# Changing a minibinder against ATP synthase subunit delta

The target is the delta subunit of ATP synthase from Natranaerovirga, or possibly one domain of it.

Target sequence: MAELVVKTYSNAIFQLAKEEDALDAIEEEAQVVLKILNENEEFLTLLNHPKISKEDKISILEKTFSEKISANFLGLLVIVVKKDRYSYIVEIIRELLNAIKEEKGIVAAHISSAKNLSDAQKEKVEQRLKELTQKSIEPVYVVESSLIGGLKIRIGDRIVDNSIKGKIDLMAKELRNMQLA

The site is largely helical, drawing on target residues from Met1 to Glu20, Glu55 to Glu62 and Asn72 to Arg85. The binder has 65 residues and meets it with two helices.

Starting binder: QSKSDSRSAREKRWEKLLKKSQEKMVEEFLEAAEDGEVSEEEILAIALYLKDFRDDDDDFDEDSQ

This is the structural model for those sequences.
């Protein structure tokens, strides 16, 4: 059910970005926030710390981000803290970025294989995915040595319907047979 | 001046957007459940969770005071 909390906040800022024709700007700001959070692990620890007052957490957010992101984006982060949802900040931003990519016709594809794929194999998988989905593919390649069979391709559950998922599963089986794993 | 007013207006705008977004997420979840994708127990758990999320929206309740 954390998913619904995350989606509530991410959808709100996504809709604001669409209404203001600011998807590109919001996307850039989201990436800036994630980069800062990843480079400063202590920041999230501080935000999650129960002994630091809500007012102090908000002040730290404002001092860190006020010159790096829009007042609207910062305003969302402040509300997340006010509602005690600070543990969801990273997930909210990642979900927002996924929604923006979907709006732009970009599909994230998680491609799992037992061994590293060659550059030629990656190109073939991406081309076939592009043909099947009729969208730009952003691949994420993962090696899962415990994977029992060939390729496993996962596209977001709510991005494509079941008919496209079936075609993707068939494509993965066909590419495995062609590549002679 | 207008910066101070913009902050208060921005916060109220966010509260409205978040409430609208919450309502949309509930509607989409319930519509999926009508198609038989989610069990009755999961529907109840999600409804209780969304109620808990609403309770964290204290500014909404205080705004009527």
């Amino acid at each position: 059910m954390a998913e619904l909390v995350v989606k509530t906040y991410s959808n709100a800022i996504f809709q604001l970005a669409k209404e203001e024709d600011a998807l590109d700007a919001i996307e850039e700001e989201a990436q800036v926030v994630l980069k800062i959070l990843n480079e400063n692990e202590e920041f999230l620890t501080l935000l999650n710390h129960p002994k630091i007052s809500k007012e102090d957490k908000i002040s730290i957010l404002e001092k860190t981000f006020s010159e790096k992101i829009s007042a609207n984006f910062l305003g969302l982060l402040v509300i997340v803290v006010k509602k005690d949802r600070y543990s969801y900040i990273v997930e909210i931003i990642r979900e927002l970025l996924n929604a923006i990519k979907e709006e732009k016709g970009i599909v994230a594809a998680h491609i799992s294989s037992a061994k590293n794929l060659s550059d030629a194999q990656k190109e073939k998988v991406e081309q076939r995915l592009k043909e099947l989905t009729q969208k730009s593919i952003e691949p994420v390649y993962v090696v899962e040595s415990s994977l029992i069979g060939g390729l496993k391709i996962r596209i977001g559950d709510r991005i494509v319907d079941n008919s496209i998922k079936g075609k993707i599963d068939l494509m993965a089986k066909e590419l495995r047979n062609m590549q002679l794993a | 001046q207008s910066k101070s007013d913009s902050r208060s207006a921005r916060e109220k705008r966010w509260e409205k957007l978040l409430k609208k977004s919450q309502e949309k997420m509930v509607e989409e979840f319930l519509e999926a459940a009508e198609d038989g994708e989610v069990s009755e127990e999961e529907i109840l758990a999600i409804a209780l969770y969304l109620k808990d999320f609403r309770d964290d929206d204290d500014d909404f309740d205080e705004d009527s005071q």

Every structure and binding effect here comes from a computer prediction, not a measurement. Each round changes the template, the best binder so far, and is compared with it.

## Round 1: Leu18→Val, Met25→Leu

Problem: What do Leu18→Val and Met25→Leu do in the binder's first helix?

Solution: The predicted effect is negative. In the template, Leu18 nestles among target Thr8, Tyr9, Ala12, Leu76 and Ile79, while Met25 lies along target Lys7, Thr8 and Asn11. Both replacements are shorter and may fall short, but the variant cannot be placed reliably. The template stays.

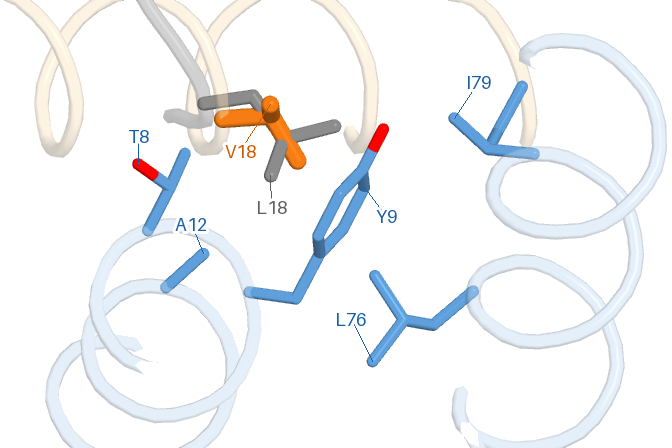
Leu18→Val near target Tyr9, Leu76 and Ile79, with the old side chain gray, the new one orange and target residues blue. Only one of the repeated predictions is pictured each time, with dashes for its possible hydrogen bonds; only those that persist from model to model count as bonds in the text.

## Round 2: Arg13→Leu, Lys24→Gln

Problem: How does the first helix respond to Arg13→Leu and Lys24→Gln?

Solution: Predicted binding is essentially unchanged. Leu13 gives up the arginine's salt bridges to target Glu19 and Glu20 and only grazes target Asn72. Gln24 turns a faint contact into a hydrogen bond with target Asn11. The two may offset each other, or both may matter little. Neither is kept.

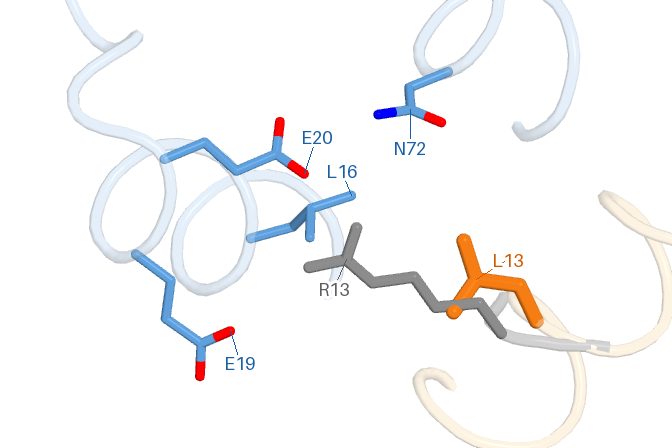
Arg13→Leu near target Glu19, Glu20 and Asn72.

## Round 3: Glu11→Leu, Trp14→Phe

Problem: What follows from Glu11→Leu and Trp14→Phe in the first helix?

Solution: The pair is predicted to impair binding and is dropped. Trp14 spreads over target Ala12, Ile13, Leu16, Gly75, Leu76 and Ile79 and hydrogen-bonds to the backbone of target Asn72. Phenylalanine is smaller and lacks that donor, and leucine cannot replace Glu11's salt bridge to target Lys82. The new pose is uncertain.

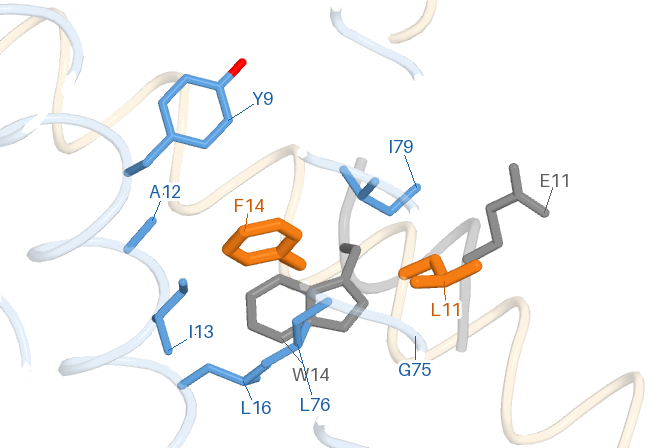
Trp14→Phe and Glu11→Leu, with target Ile13, Leu16, Leu76 and Ile79.

## Round 4: Trp14→Met, Ile46→Thr

Problem: What happens with Trp14→Met in the first helix and Ile46→Thr in the second?

Solution: The modelled interaction gets weaker, and the template stands. No dependable pose emerges. Ile46 only brushes target Met1 and Leu4, so the likelier cause is the missing tryptophan, whose broad ring a slender methionine would struggle to replace.

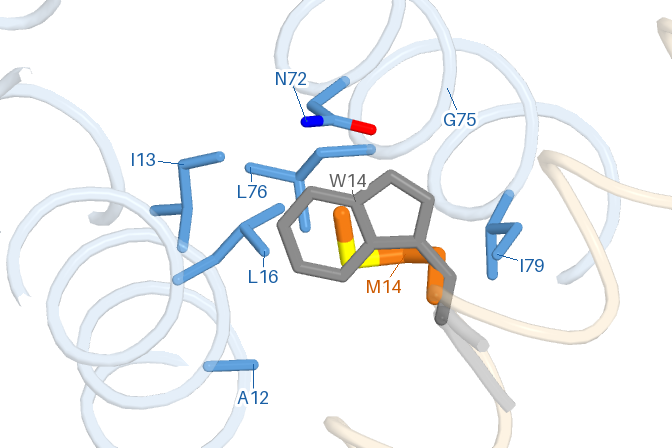
Trp14→Met among target Ala12, Leu16, Leu76 and Ile79.

## Round 5: Leu18→Ile, Leu50→Ser

Problem: How does Leu18→Ile fare alongside Leu50→Ser in the second helix?

Solution: This is a predicted loss, so neither is kept. Isoleucine branches closer to the backbone than leucine and may fit less well by target Tyr9 and Ile79. Leu50 has no lasting target contact, though it could support the binder's fold. Without a reliable pose, both explanations stay open.

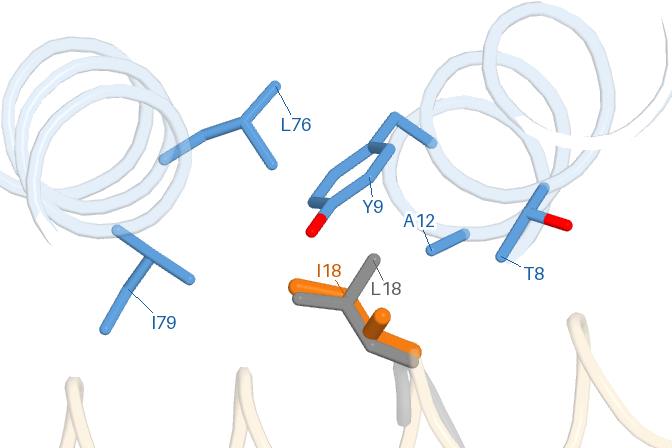
Leu18→Ile near target Tyr9, Ala12 and Ile79.

## Round 6: Met25→Leu, Ile46→Val, Tyr49→Leu, Asp58→Asn

Problem: What comes of combining Met25→Leu, Ile46→Val, Tyr49→Leu and Asp58→Asn?

Solution: The predicted effect is negative, and the set is discarded. Tyr49 rests against target Leu4 and Val5, while Asp58 makes no consistent contact. Shrinking binder residues 25, 46 and 49 together may leave the target's N-terminal helix poorly covered, though the variant's placement is unclear.

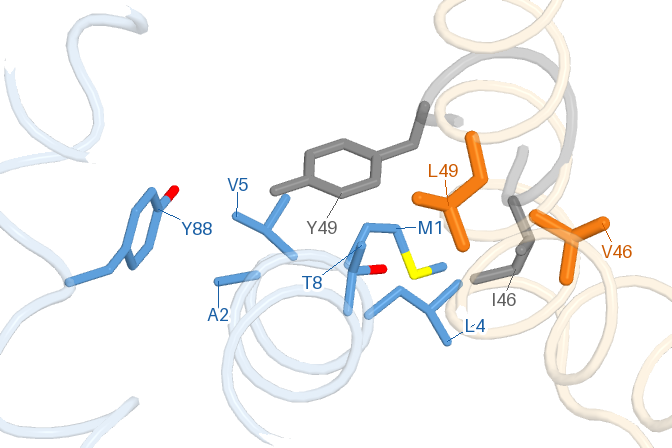
Tyr49→Leu and Ile46→Val near target Leu4 and Val5, with the variant laid onto the template's pose.

## Round 7: Arg10→Pro, Tyr49→Trp

Problem: What do Arg10→Pro in the first helix and Tyr49→Trp in the second bring?

Solution: A large predicted loss results, and the template remains. Arg10 lies against target Ala71 and Asn72; proline removes that long side chain and tends to break helices. Tryptophan might also crowd target Leu4 and Val5. There is no trustworthy pose to check either idea.

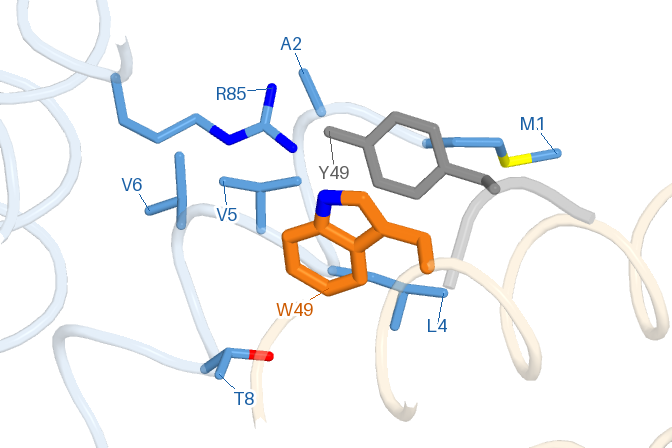
Tyr49→Trp near target Leu4 and Val5, overlaid on the template's pose.

## Round 8: Leu18→Phe, Glu28→Asn

Problem: What is the effect of Leu18→Phe with Glu28→Asn, both in the first helix?

Solution: The modelled interaction gets much weaker, with no settled pose, and both are dropped. A rigid ring may not fit leucine's space between target Tyr9, Leu76 and Ile79. Glu28 has no stable target contact, but asparagine is less at home in a helix and could contribute.

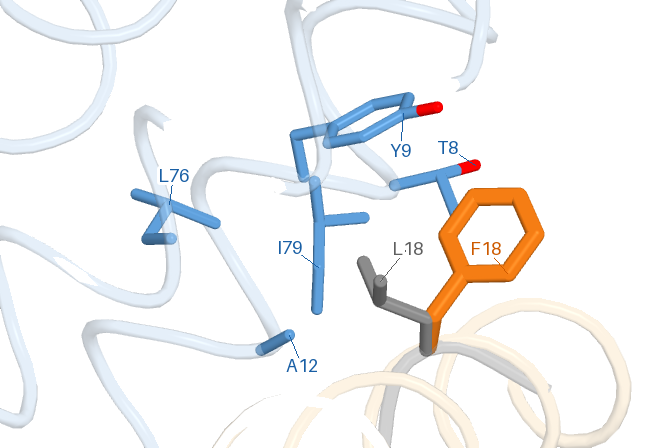
Leu18→Phe among target Tyr9, Leu76 and Ile79.

## Round 9: Leu17→Gln, Glu28→Ser

Problem: How do Leu17→Gln and Glu28→Ser in the first helix affect the design?

Solution: They are predicted to impair binding and are not kept. Leu17 leans on target Leu16, and glutamine makes that position polar, while serine may loosen the binder's helix. The variant has no clear pose, and the old contacts do not reveal which change matters.

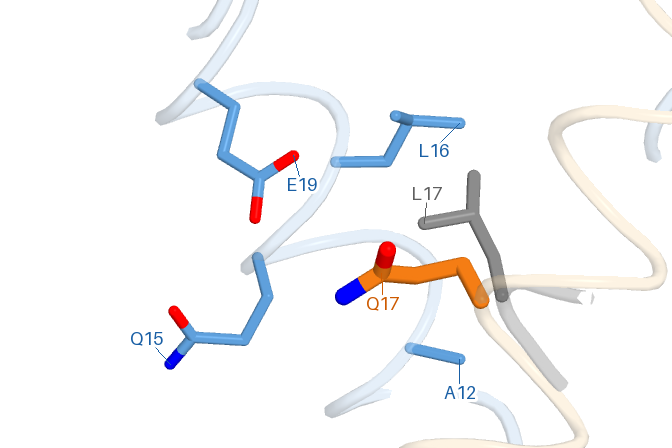
Leu17→Gln near target Leu16 and Glu19.

## Round 10: Arg13→Asp, Glu28→Leu, Ile46→Val, Asp56→Glu

Problem: Where do Arg13→Asp, Glu28→Leu, Ile46→Val and Asp56→Glu lead?

Solution: The predicted effect is strongly negative, so the template holds. Asp13 would put a negative charge by target Glu19 and Glu20, and repulsion could explain why it fares worse than the neutral leucine of round 2. The pose is unresolved, however, and the other changes, including that at Asp56 on the fringe of target Lys83, may share responsibility.

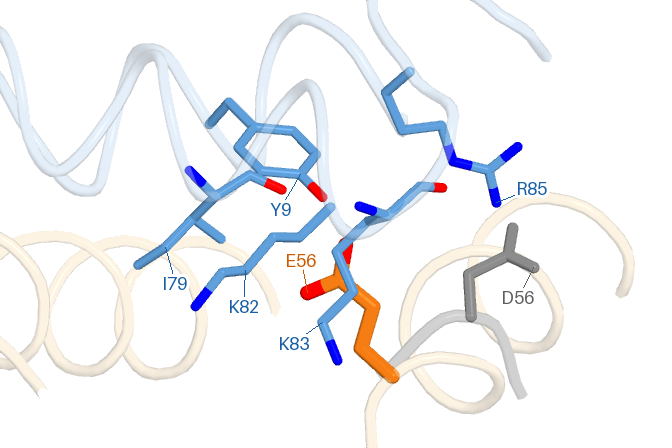
Asp56→Glu near target Lys83 and Arg85, superposed on the template's pose.

## Round 11: Leu18→Ala, Ile46→Met

Problem: What results from Leu18→Ala in the first helix and Ile46→Met in the second?

Solution: The outcome is a predicted loss, and the pair is set aside. Alanine would probably leave a gap beside target Tyr9, Leu76 and Ile79. Whether Met46 reaches target Leu4 is unknown, since the variant cannot be positioned with confidence.

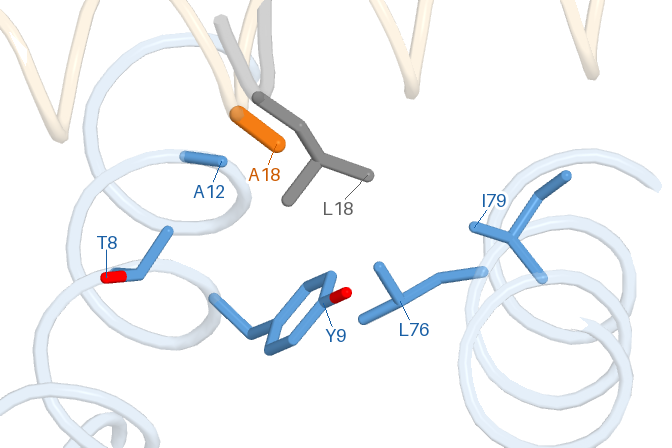
Leu18→Ala near target Tyr9, Leu76 and Ile79.

## Round 12: Leu18→Gln, Ala45→Met

Problem: How does the binder fare with Leu18→Gln and, in the second helix, Ala45→Met?

Solution: Predicted binding is sharply impaired, and neither change stays. Glutamine would bury a polar amide by target Leu76 and Ile79, which is usually costly. Methionine adds bulk where Ala45 meets target Met1. With the pose in doubt, both are suspects.

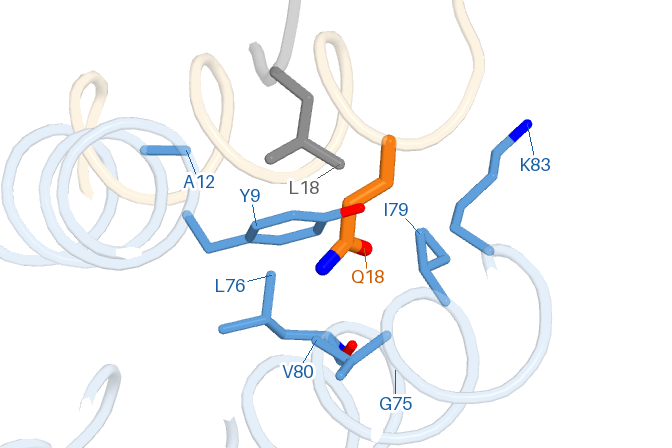
Leu18→Gln near target Tyr9, Leu76 and Ile79, laid onto the template's pose.

## Round 13: Leu17→His, Ala45→Asn, Ile46→Phe, Asp56→Asn

Problem: What do Leu17→His, Ala45→Asn, Ile46→Phe and Asp56→Asn do together?

Solution: The set is predicted to improve binding and becomes the template. His17 keeps the contact with target Leu16, adds target Ala12 and hydrogen-bonds to target Glu19. Asn45 hydrogen-bonds to the backbone of target Met1, and Phe46 sits firmly against target Leu4, which isoleucine only brushed. Asn56 lightly touches target Lys83, Asp84 and Arg85.

Binder Met25 also gains target Leu4, and binder Asp52 reaches target Met1, although Trp14 eases away from target Gly75. A closer hold on the target's N terminus may explain the gain, but no single change can be credited.

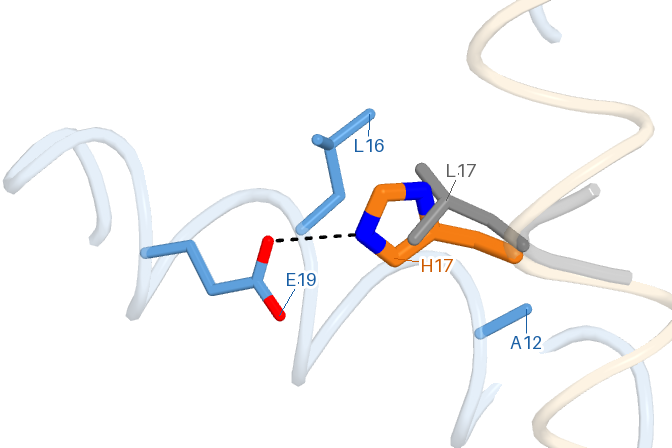
Leu17→His with target Ala12, Leu16 and Glu19.

## Round 14: Asn45→Leu, Phe46→Tyr, Phe53→Asp, Asn56→His

Problem: How does the second helix respond to Asn45→Leu, Phe46→Tyr, Phe53→Asp and Asn56→His?

Solution: The modelled interaction gets far weaker, and the set is rejected. Leucine's side chain cannot hydrogen-bond to target Met1, tyrosine adds a hydroxyl near target Leu4, and aspartate replaces a nonpolar ring with a charge near target Thr8. No reliable pose separates these effects from that of His56.

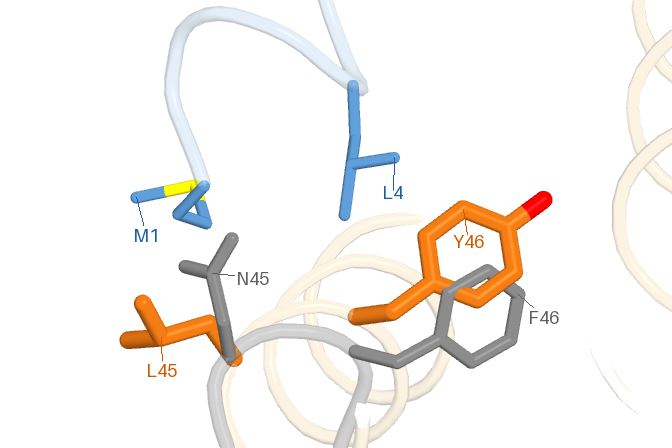
Asn45→Leu and Phe46→Tyr by target Met1 and Leu4, overlaid on the template's pose.

## Round 15: Lys16→Arg, His17→Asn

Problem: What happens when Lys16→Arg and His17→Asn enter the first helix?

Solution: The predicted effect is positive, and both are carried forward. Local contacts do not explain it: Arg16, like the lysine, makes no steady contact, and Asn17 loses the hydrogen bond to target Glu19 while only skimming target Ala12 and Leu16. Elsewhere, binder Arg10 moves from target Asn72 to Gly75 and forms a salt bridge with target Glu62, so a shift in the helix's seating may help.

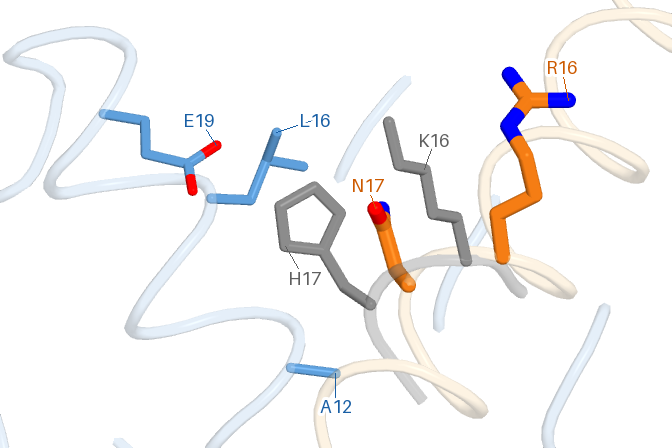
His17→Asn and Lys16→Arg, with target Ala12, Leu16 and Glu19.

## Round 16: Asn56→Ser, Asp57→Pro

Problem: What do Asn56→Ser and Asp57→Pro do late in the second helix?

Solution: They bring a predicted loss and are not kept. In this template, Asn56 hydrogen-bonds to the backbone of target Lys83 and lies against target Arg85, while Asp57 forms a salt bridge with target Lys83. Ser56 merely touches that lysine, and Pro57 rests on target Asp84. Losing the polar links is a plausible cause.

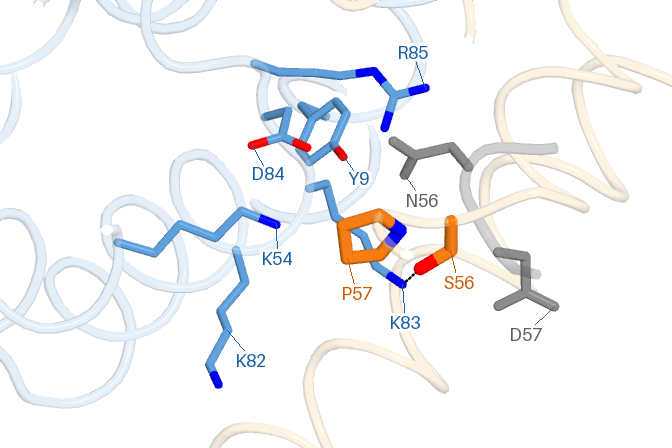
Asn56→Ser and Asp57→Pro near target Lys83, Asp84 and Arg85.

## Round 17: Asp52→Tyr, Asp57→Ala

Problem: What comes of Asp52→Tyr and Asp57→Ala in the second helix?

Solution: Binding is predicted to suffer greatly, and the template stays. Tyr52 keeps target Met1, adds target Val5 and hydrogen-bonds to target Arg85, but the salt bridge to that arginine is gone. Ala57 loses the one to target Lys83, and binder Arg10 separates from target Glu62. The added packing apparently cannot replace these charge pairs.

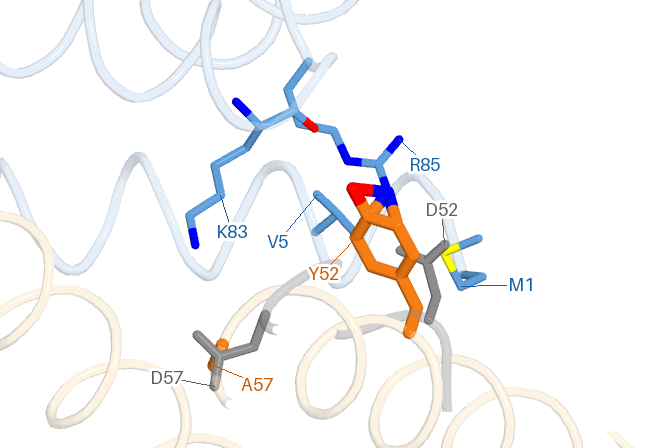
Asp52→Tyr and Asp57→Ala with target Met1, Val5, Lys83 and Arg85.

## Round 18: Asn17→Leu, Phe53→Met

Problem: What is the effect of Asn17→Leu in the first helix and Phe53→Met in the second?

Solution: The modelled interaction gets stronger, and both changes are kept. Phe53 only grazes target Thr8 in the template, whereas flexible Met53 settles against target Val5. Leu17 restores the starting residue and, like asparagine, just skims target Ala12 and Leu16, though it favors a helix more. Either could help, even as binder Trp14 loses its hydrogen bond to target Asn72.

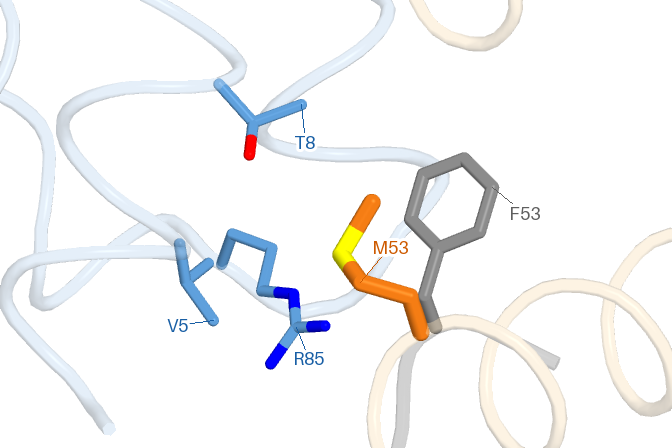
Phe53→Met near target Val5, Thr8 and Arg85.

## The resulting binder

The best design is that of round 18, with a confidently modelled interface and a large predicted gain over the start. It carries Lys16→Arg, Ala45→Asn, Ile46→Phe, Phe53→Met and Asp56→Asn.

Final binder: QSKSDSRSAREKRWERLLKKSQEKMVEEFLEAAEDGEVSEEEILNFALYLKDMRDNDDDFDEDSQ

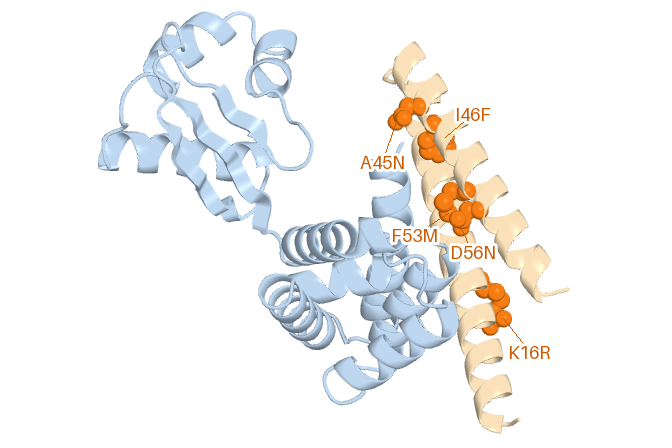
The whole final complex, with the target pale blue, the binder pale orange and side chains that differ from the start as orange spheres.

## What this target wants

Changes always come in groups here, so each preference is an inference. On the binder's first helix, the predictions favor Trp14 and Leu18 in the nonpolar patch formed by target Tyr9, Ala12, Ile13, Leu16, Leu76 and Ile79. Every variant replacing either shows a predicted loss. Binder Ser21 hydrogen-bonds to target Thr8 and Asn11, while position 17 accepts leucine, histidine or asparagine.

At the target's N terminus, the predictions favor covering Leu4 and Val5 with large, mostly nonpolar side chains, supplied by binder Met25, Phe46, Tyr49 and Met53. Asparagines at binder positions 45 and 56 suit the backbone of target Met1 and Lys83, respectively.

Around the rim, the favored design matches charges. Binder Arg7, Arg10, Arg13 and Lys20 face target Glu55, Glu62, Glu20 and Glu19, although Arg13 appears replaceable. Binder Glu11, Glu15, Asp52 and Asp57 face target Lys82, Lys83 and Arg85.

The predictions argue against shrinking Trp14, reshaping Leu18, placing an acid at binder position 13, putting proline in the helices, or removing the aspartates that meet the target's basic edge.